Engineer: The target is a phosphate ABC transporter substrate-binding protein from Roseateles.

Its sequence is: MNNVKTSTRGLLAALALLGLHTGATAAEWVLVASAKSSMRSLDMATAESLYMGKTSDLPGIGAVAIHDLPEGNAVRDAFYQETSNKNASAMKAYWSRMIFTGKGQPPKVVDSSAALKKALAANPAAIGYLEKSAVDASVKVLLAP

The starting minibinder is: MDKEKIIKELEIILDKANEELKDYNPKFEVKIDEDGEPYIEMKEKEDDEEIEYKLSLKSPNYLKFIEFILQ

This is the structural model for those sequences.
Amino acid sequence: MNNVKTSTRGLLAALALLGLHTGATAAEWVLVASAKSSMRSLDMATAESLYMGKTSDLPGIGAVAIHDLPEGNAVRDAFYQETSNKNASAMKAYWSRMIFTGKGQPPKVVDSSAALKKALAANPAAIGYLEKSAVDASVKVLLAP
Amino acid sequence: MDKEKIIKELEIILDKANEELKDYNPKFEVKIDEDGEPYIEMKEKEDDEEIEYKLSLKSPNYLKFIEFILQ
Repeated sequence: MNNVKTSTRGLLAALALLGLHTGATAAEWVLVASAKSSMRSLDMATAESLYMGKTSDLPGIGAVAIHDLPEGNAVRDAFYQETSNKNASAMKAYWSRMIFTGKGQPPKVVDSSAALKKALAANPAAIGYLEKSAVDASVKVLLAP
Repeated sequence: MDKEKIIKELEIILDKANEELKDYNPKFEVKIDEDGEPYIEMKEKEDDEEIEYKLSLKSPNYLKFIEFILQ
């Protein structure tokens, strides 16, 4: 049942090349809340738990309103790849199962980073992600990968 | 819209979803129950077993599911 082993040098060289190409495309997203929010920095594990519906509350905050950018958005794809190791189809399959079985609801979709900032301004318990270049004084950064 | 038209429209929606998710679980199909009422069946593979779930068109989750799939 054990695999026939190939040359270690050849295998490592191939993996290194693949790793460089895939790793170099790391996202430019940040997770944000309103600048008026009392939320503090979050880690990757907490961001993953919130966006996969594993938790819905934060200590001292209560229920957190999570937001997504639309399907097909490159910032969204990078966010889920880095927080959860899931591509867009994997996320759609995940939430399809959760909704079908009554186990949760997906994040609320906003149409753009500008729309996200408006949603955040209206709710200090709301979070979302956006491209790093869209950060301004209206938001505070909770997580930068 | 009569049952036949509803079933045809669901088949179109679910075929598109299945194609989009073809490298993943789950898979969705329109089925007819013993009373002749349509429902959606979800099949997924878990540890070499196939697990089946039903979603009635009367379930509060039905509209949520359809809206999500159509996004």

Where does it sit on the target?

Analyst: Mainly along a helical stretch from target Ser89 to Thr101, which mixes positively charged Lys92 and Arg97 with nonpolar Ala93, Trp95, Ile99 and Phe100. The structures are computed, so every effect on binding is a prediction rather than a measurement.

Engineer: What about phenylalanine in place of the binder's Tyr53 and arginine in place of Lys64? The tyrosine, on strand three, touches target Phe100 and Thr101; the lysine, on helix two, meets target Gln105.

Analyst: No real change is expected, so the starting design remains the incumbent, our best so far. Phe53 keeps both contacts, suggesting the hydroxyl is dispensable, while Arg64 only grazes target Ile99 and Gln105.

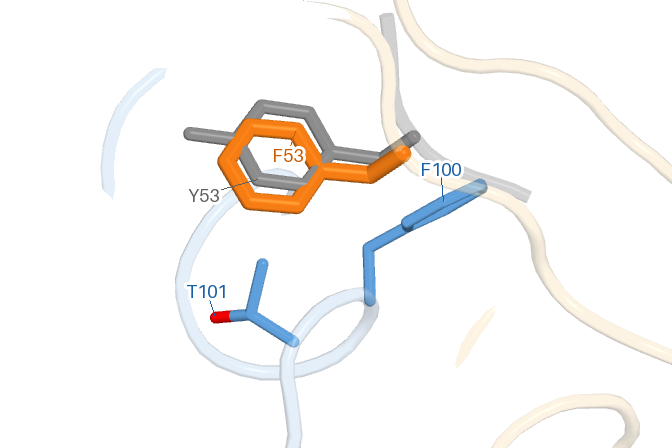
Phenylalanine (orange) in place of Tyr53 (gray), with target Phe100 and Thr101 in blue. The close-ups each come from a single predicted structure, whose polar contacts are dashed; only those that persist from model to model count as bonds in the text.

Engineer: And arginine in place of Lys64 with glutamine in place of Tyr24? That loop tyrosine hydrogen-bonds to target Asn87 and rests against Ser89, Ala90 and Ala93.

Analyst: This variant looks neutral too. Both new residues keep the packing, but hydrogen bonds to target Asn87 and, from binder Ile69, to target Lys92 disappear. Neither seems essential.

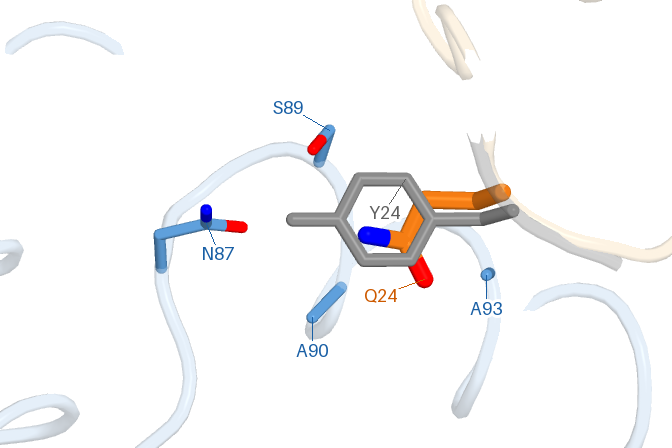
Glutamine in place of Tyr24, beside target Asn87, Ser89, Ala90 and Ala93.

Engineer: Suppose we put leucine in place of Tyr24, serine in place of Lys54 and lysine in place of Ile69. Lys54 skims target Phe100, and Ile69, on helix two, has a backbone hydrogen bond with target Lys92.

Analyst: That is expected to hurt. Leu24 holds only target Ser89 and Ala90, and Lys69 bonds to target Ser96 instead. Reduced packing or added positive charge near target Lys92 could be responsible.

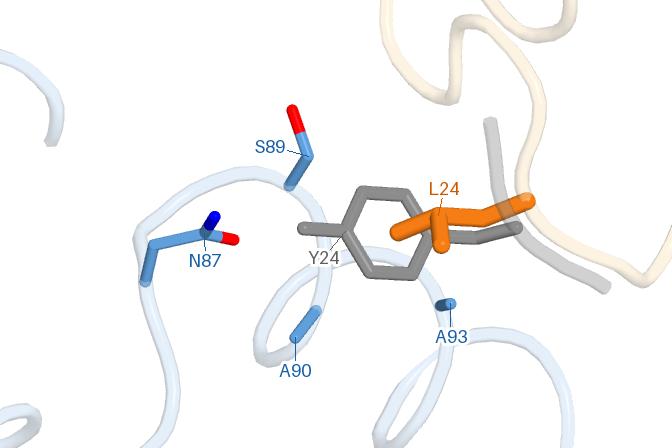
Leucine in place of Tyr24, beside target Asn87, Ser89, Ala90 and Ala93.

Engineer: How about glutamine in place of Asn25, with leucine in place of both Lys54 and Phe68? Asn25 has no lasting contact, while Phe68, on helix two, lies against target Lys92, Trp95, Ser96, Ile99 and Pro106.

Analyst: It is expected to hurt badly, and no reliable bound arrangement emerges. Leucine may be too small to cover the ring's patch, though the other mutations could contribute.

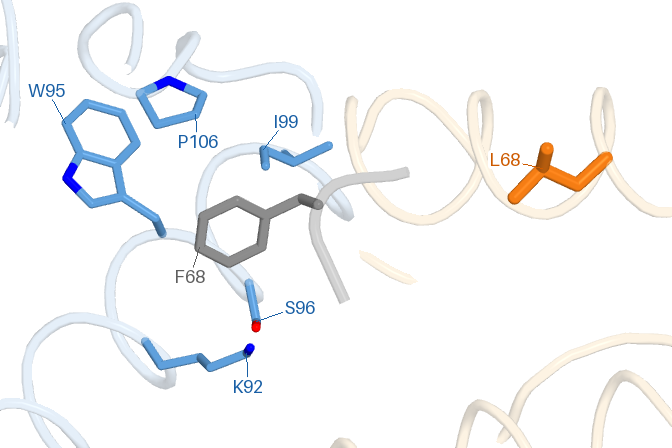
Leucine in place of Phe68, overlaid on the earlier pose near target Lys92, Trp95, Ile99 and Pro106.

Engineer: What of leucine in place of Pro26 and lysine in place of Glu41? The proline, on strand one, touches target Ala93 and Arg97; the glutamate, on strand two, brushes target Phe100.

Analyst: Predicted binding stays level. Both positions keep their contacts, and binder Tyr24 gains a backbone hydrogen bond with target Arg97, apparently to little effect.

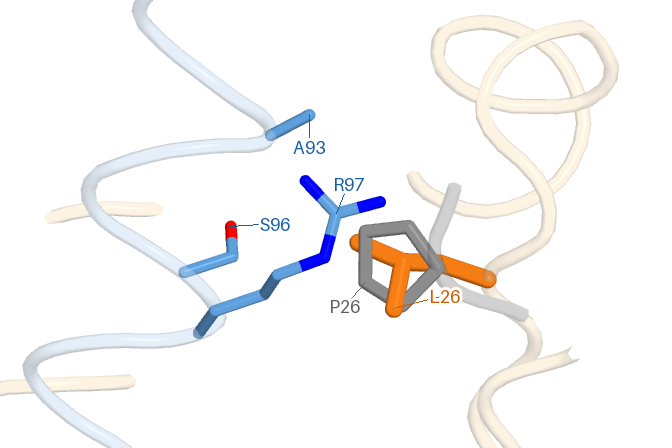
Leucine in place of Pro26, near target Ala93, Ser96 and Arg97.

Engineer: Take leucine in place of Pro26 with methionine in place of Leu21 and glutamine in place of Leu57. Leu21, on helix one, touches target Lys92 and Ala93; Leu57 is in a loop off the interface.

Analyst: These mutations are expected to help, and all three enter the incumbent. Met21 reaches target Ser96 as well, while binder Glu20 and Tyr24 gain backbone hydrogen bonds with target Ser89 and Arg97, respectively. Methionine's longer, flexible chain may fit better, but its effect isn't isolated.

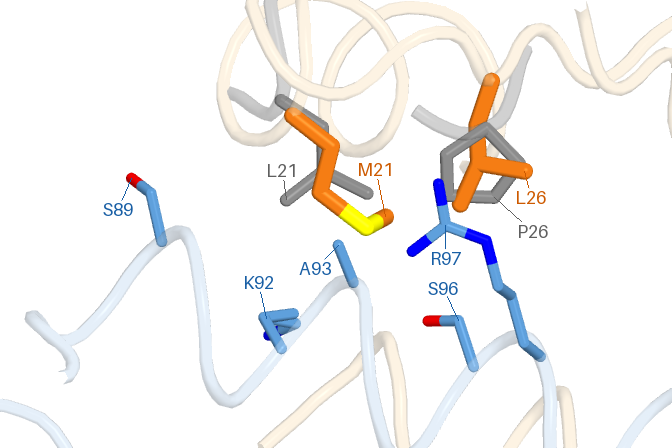
Methionine in place of Leu21 and leucine in place of Pro26, near target Lys92, Ala93, Ser96 and Arg97.

Engineer: On that incumbent, what about asparagine in place of Tyr53, phenylalanine in place of Leu55 and valine in place of Lys64? Leu55, like Tyr53, meets target Phe100 from strand three.

Analyst: The combination is expected to hurt. Asn53 loses target Thr101, Phe55 stays on Phe100, and Val64 trades target Gln105 for Ile99. Losing the ring at binder position 53 may matter, since phenylalanine is tolerated there.

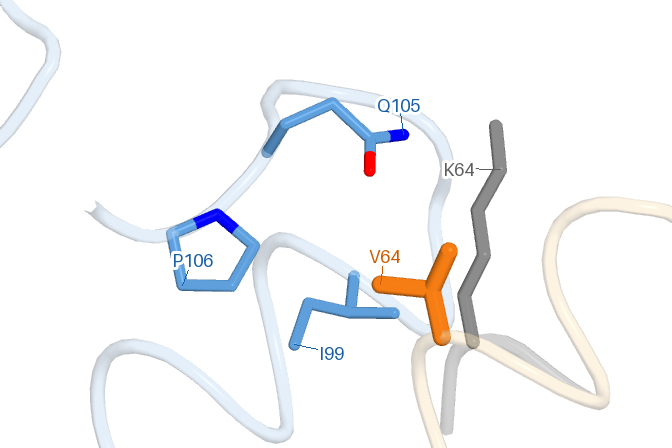
Valine in place of Lys64, near target Ile99, Gln105 and Pro106.

Engineer: Consider glutamine in place of Met21, tryptophan in place of Tyr24 and alanine in place of Phe65. The first two share target Ala93; Phe65, on helix two, touches target Ser96 and Phe100.

Analyst: This is expected to hurt severely. Gln21 scarcely reaches target Lys92, Trp24 has no stable contact, and Ala65 retains only Phe100. Binder Glu20 also loses its salt bridge to Lys92. Less nonpolar bulk probably loosens the fit of both helices.

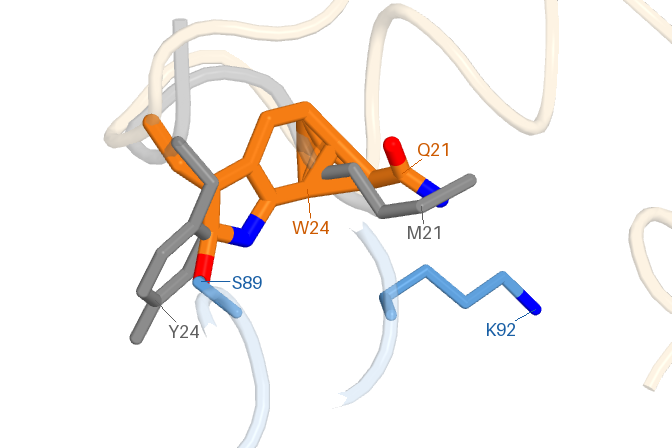
Tryptophan in place of Tyr24 and glutamine in place of Met21, near target Ser89 and Lys92, with the old binder overlaid on the new pose.

Engineer: What happens with glutamate in place of both Lys5 and Lys8, helix-one residues without lasting target contacts?

Analyst: Essentially nothing, by prediction. The glutamates also stay off the interface, which likely explains why reversing the charges is tolerated.

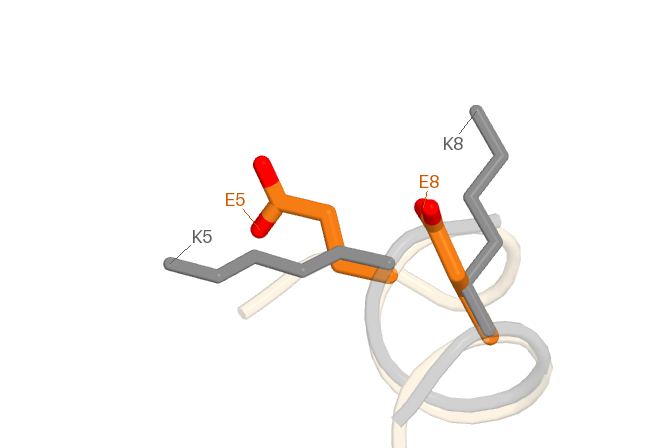
Glutamate in place of Lys5 and Lys8, with no target residue close enough to show.

Engineer: And threonine in place of Asp2, off the interface, with tyrosine in place of Phe68, which now touches target Lys92, Trp95, Ile99 and Pro106?

Analyst: The prediction is a tie, so the incumbent stands. Thr2 stays clear, and Tyr68 covers the same patch, presumably because the aromatic ring is preserved.

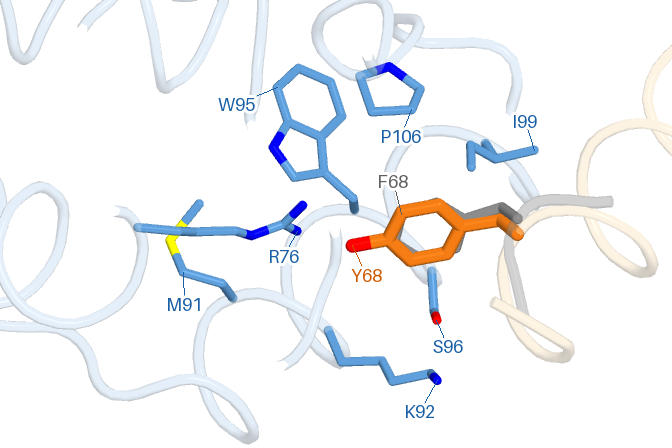
Tyrosine in place of Phe68, among target Lys92, Trp95, Ile99 and Pro106.

Engineer: What if tyrosine in place of Phe68 comes with asparagine in place of Ser59, a loop residue without contacts, and valine in place of Ile69, which bonds to target Lys92?

Analyst: Again, little difference is expected. Val69 keeps that backbone bond, and Tyr68 adds a hydrogen bond to the backbone of target Met91. Such a bond may merely repay the cost of displacing water.

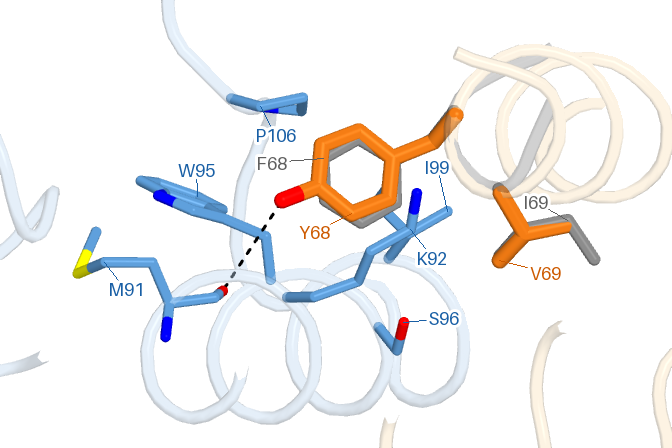
Tyrosine in place of Phe68 and valine in place of Ile69, near target Met91, Lys92 and Trp95.

Engineer: How about leucine in place of Phe28, glutamine in place of Met42 and tyrosine in place of Asn61? The first two meet target Phe100 from the strands, Met42 also touches target Arg97, and Asn61 skims target Ile99, Phe100 and Gly102.

Analyst: Together they are expected to hurt greatly. Leu28 and Gln42 still touch Phe100, but Gln42 trades Arg97 for a hydrogen bond to target Ser96, and Tyr61 just brushes Ile99. Binder Met21 and Leu26 lose some packing too. A smaller, more polar surface probably suits Phe100 poorly.

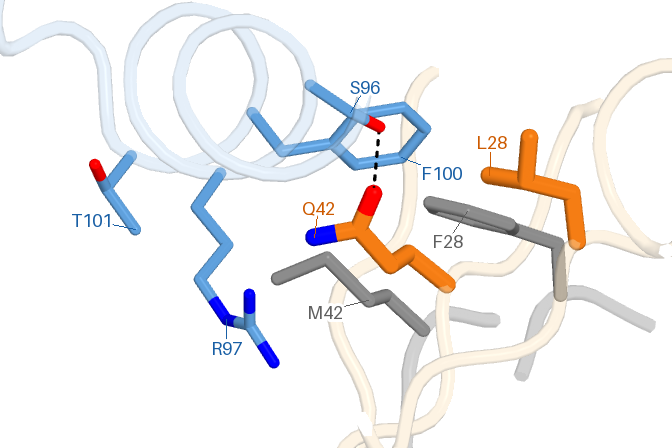
Glutamine in place of Met42 and leucine in place of Phe28, near target Ser96, Arg97 and Phe100.

Engineer: On strand two, Ile40 rests against target Phe100 and Glu41 grazes it. What about phenylalanine in place of Ile40 and tryptophan in place of Glu41?

Analyst: That pair is expected to hurt. Neither ring finds a new partner, binder Met21 loses target Ser96, and binder Glu20 comes near the similarly charged target Glu71. The bulk may shift the binder's seating.

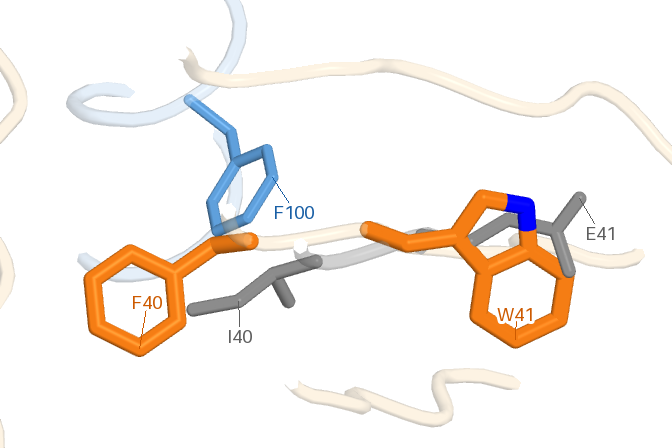
Phenylalanine in place of Ile40 and tryptophan in place of Glu41, beside target Phe100.

Engineer: Take leucine in place of Phe28, tyrosine in place of Lys64 and glutamine in place of Ile69. They contact target Phe100, Gln105 and Lys92, respectively.

Analyst: This variant is expected to hurt a great deal. Leu28 and Tyr64 keep their partners, Gln69 bonds to target Ser96 instead, and binder Glu20 again approaches target Glu71. The contacts don't readily explain so large a drop, though both variants containing Leu28 fare badly.

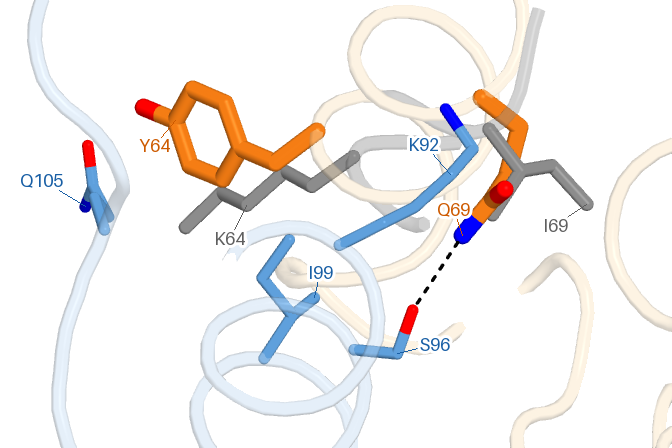
Tyrosine in place of Lys64 and glutamine in place of Ile69, near target Lys92, Ser96, Ile99 and Gln105.

Engineer: What about proline in place of Tyr24 with tyrosine in place of Phe68? Tyr24 currently contacts target Asn87, Ser89, Ala90, Ala93 and Arg97, and Phe68 covers the patch around target Trp95.

Analyst: The pair is expected to help, and both join the incumbent. Pro24 makes no lasting contact, but neighboring Asp23 gains a salt bridge to target Arg97, and binder Tyr68 and Phe28 both reach target Ser96. Since Tyr68 looks neutral in earlier variants, proline may be reshaping the loop favorably, although the two could act together.

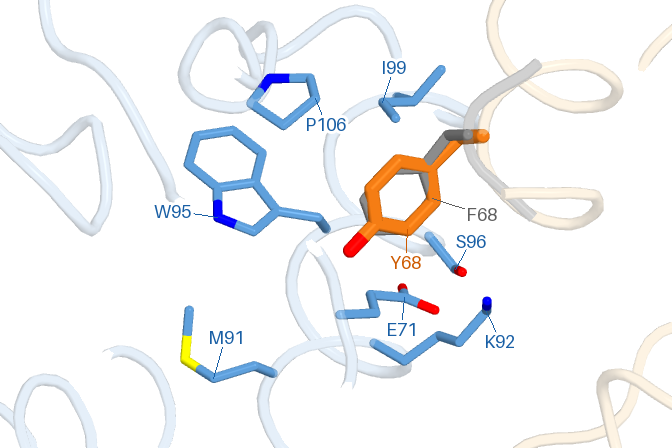
Tyrosine in place of Phe68, among target Lys92, Trp95, Ser96, Ile99 and Pro106.

Engineer: From there, consider glutamine in place of Phe28, which touches target Ser96 and Phe100, and tryptophan in place of Glu44, which forms a salt bridge from strand two to target Arg97.

Analyst: Those are expected to hurt. Gln28 drops out of contact, while Trp44 lies against target Arg97 and Thr101. The new packing apparently cannot make up for the lost ring contacts and charge pair.

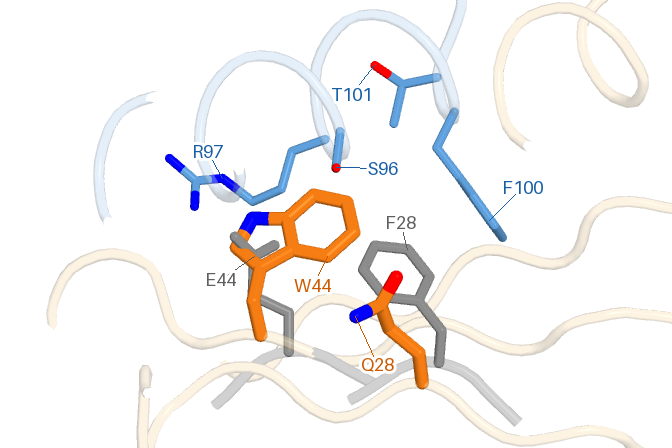
Tryptophan in place of Glu44 and glutamine in place of Phe28, near target Ser96, Arg97, Phe100 and Thr101.

Engineer: And glutamine in place of Asn25, which now brushes target Arg97, with tyrosine in place of Leu55, which touches target Phe100?

Analyst: It is expected to hurt. Gln25 still only brushes Arg97, while Tyr55 packs against target Phe100 and Thr101 and hydrogen-bonds to their backbone. These added contacts leave the decline unexplained.

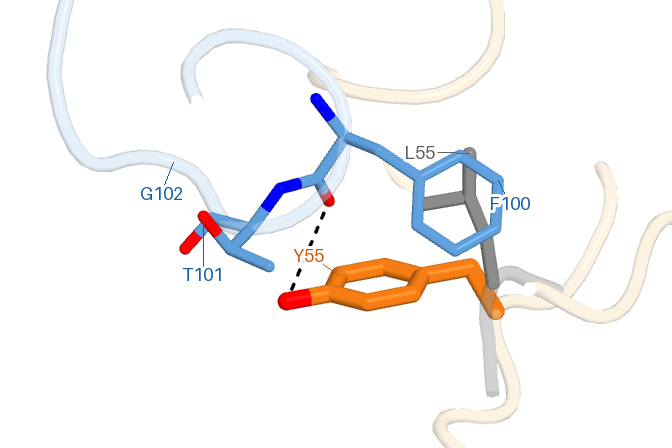
Tyrosine in place of Leu55, beside target Phe100, Thr101 and Gly102.

Engineer: What of glutamine in place of Met21, which touches target Lys92, Ala93 and Ser96, and histidine in place of Phe65, which touches target Ser96 and Phe100?

Analyst: The two are expected to hurt sharply. His65 keeps its partners, but binder Gln21 and Tyr68 both lose Ser96. Polar groups are costly to bury, which may explain it, though neither mutation is tested alone.

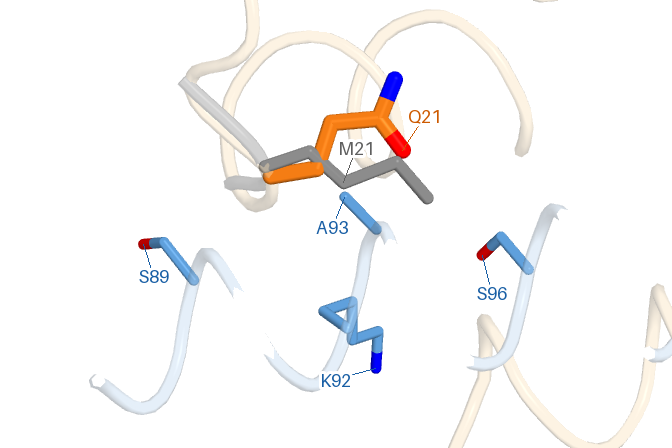
Glutamine in place of Met21, near target Ser89, Lys92, Ala93 and Ser96.

Engineer: Which design comes out best overall?

Analyst: The one carrying Met21, Pro24, Leu26, Gln57 and Tyr68. It is predicted to bind far better than the start, with a confidently modeled interface.

Its sequence is: MDKEKIIKELEIILDKANEEMKDPNLKFEVKIDEDGEPYIEMKEKEDDEEIEYKLSQKSPNYLKFIEYILQ

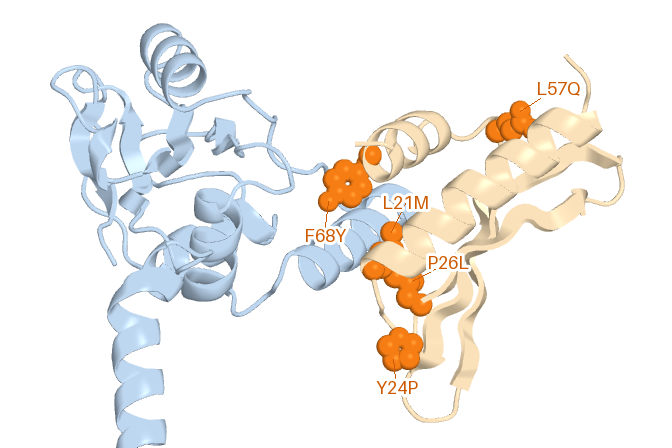
The final complex, with the target pale blue, the binder pale orange and side chains that differ from the start as orange spheres.

Engineer: So what does this target want from a binder?

Analyst: The predictions favor a largely nonpolar cradle for target Phe100, built from binder Phe28, Ile40, Met42, Tyr53, Leu55 and Phe65. They favor phenylalanine or tyrosine at binder position 68 for the patch around target Trp95, and nonpolar Met21 and Leu26 over target Ala93. Acidic side chains complete the interface: binder Glu20 pairs with target Lys92, and binder Asp23 and Glu44 with target Arg97, with Pro24 possibly setting up the loop.

Because the mutations come in groups, the cautions are inferences. The predictions disfavor variants with polar residues at binder positions 21, 28, 42, 65 or 69, smaller side chains replacing the rings at 28, 53, 65 or 68, or bulky rings at 40 or 55. They favor preserving well-fitted nonpolar packing over adding hydrogen bonds.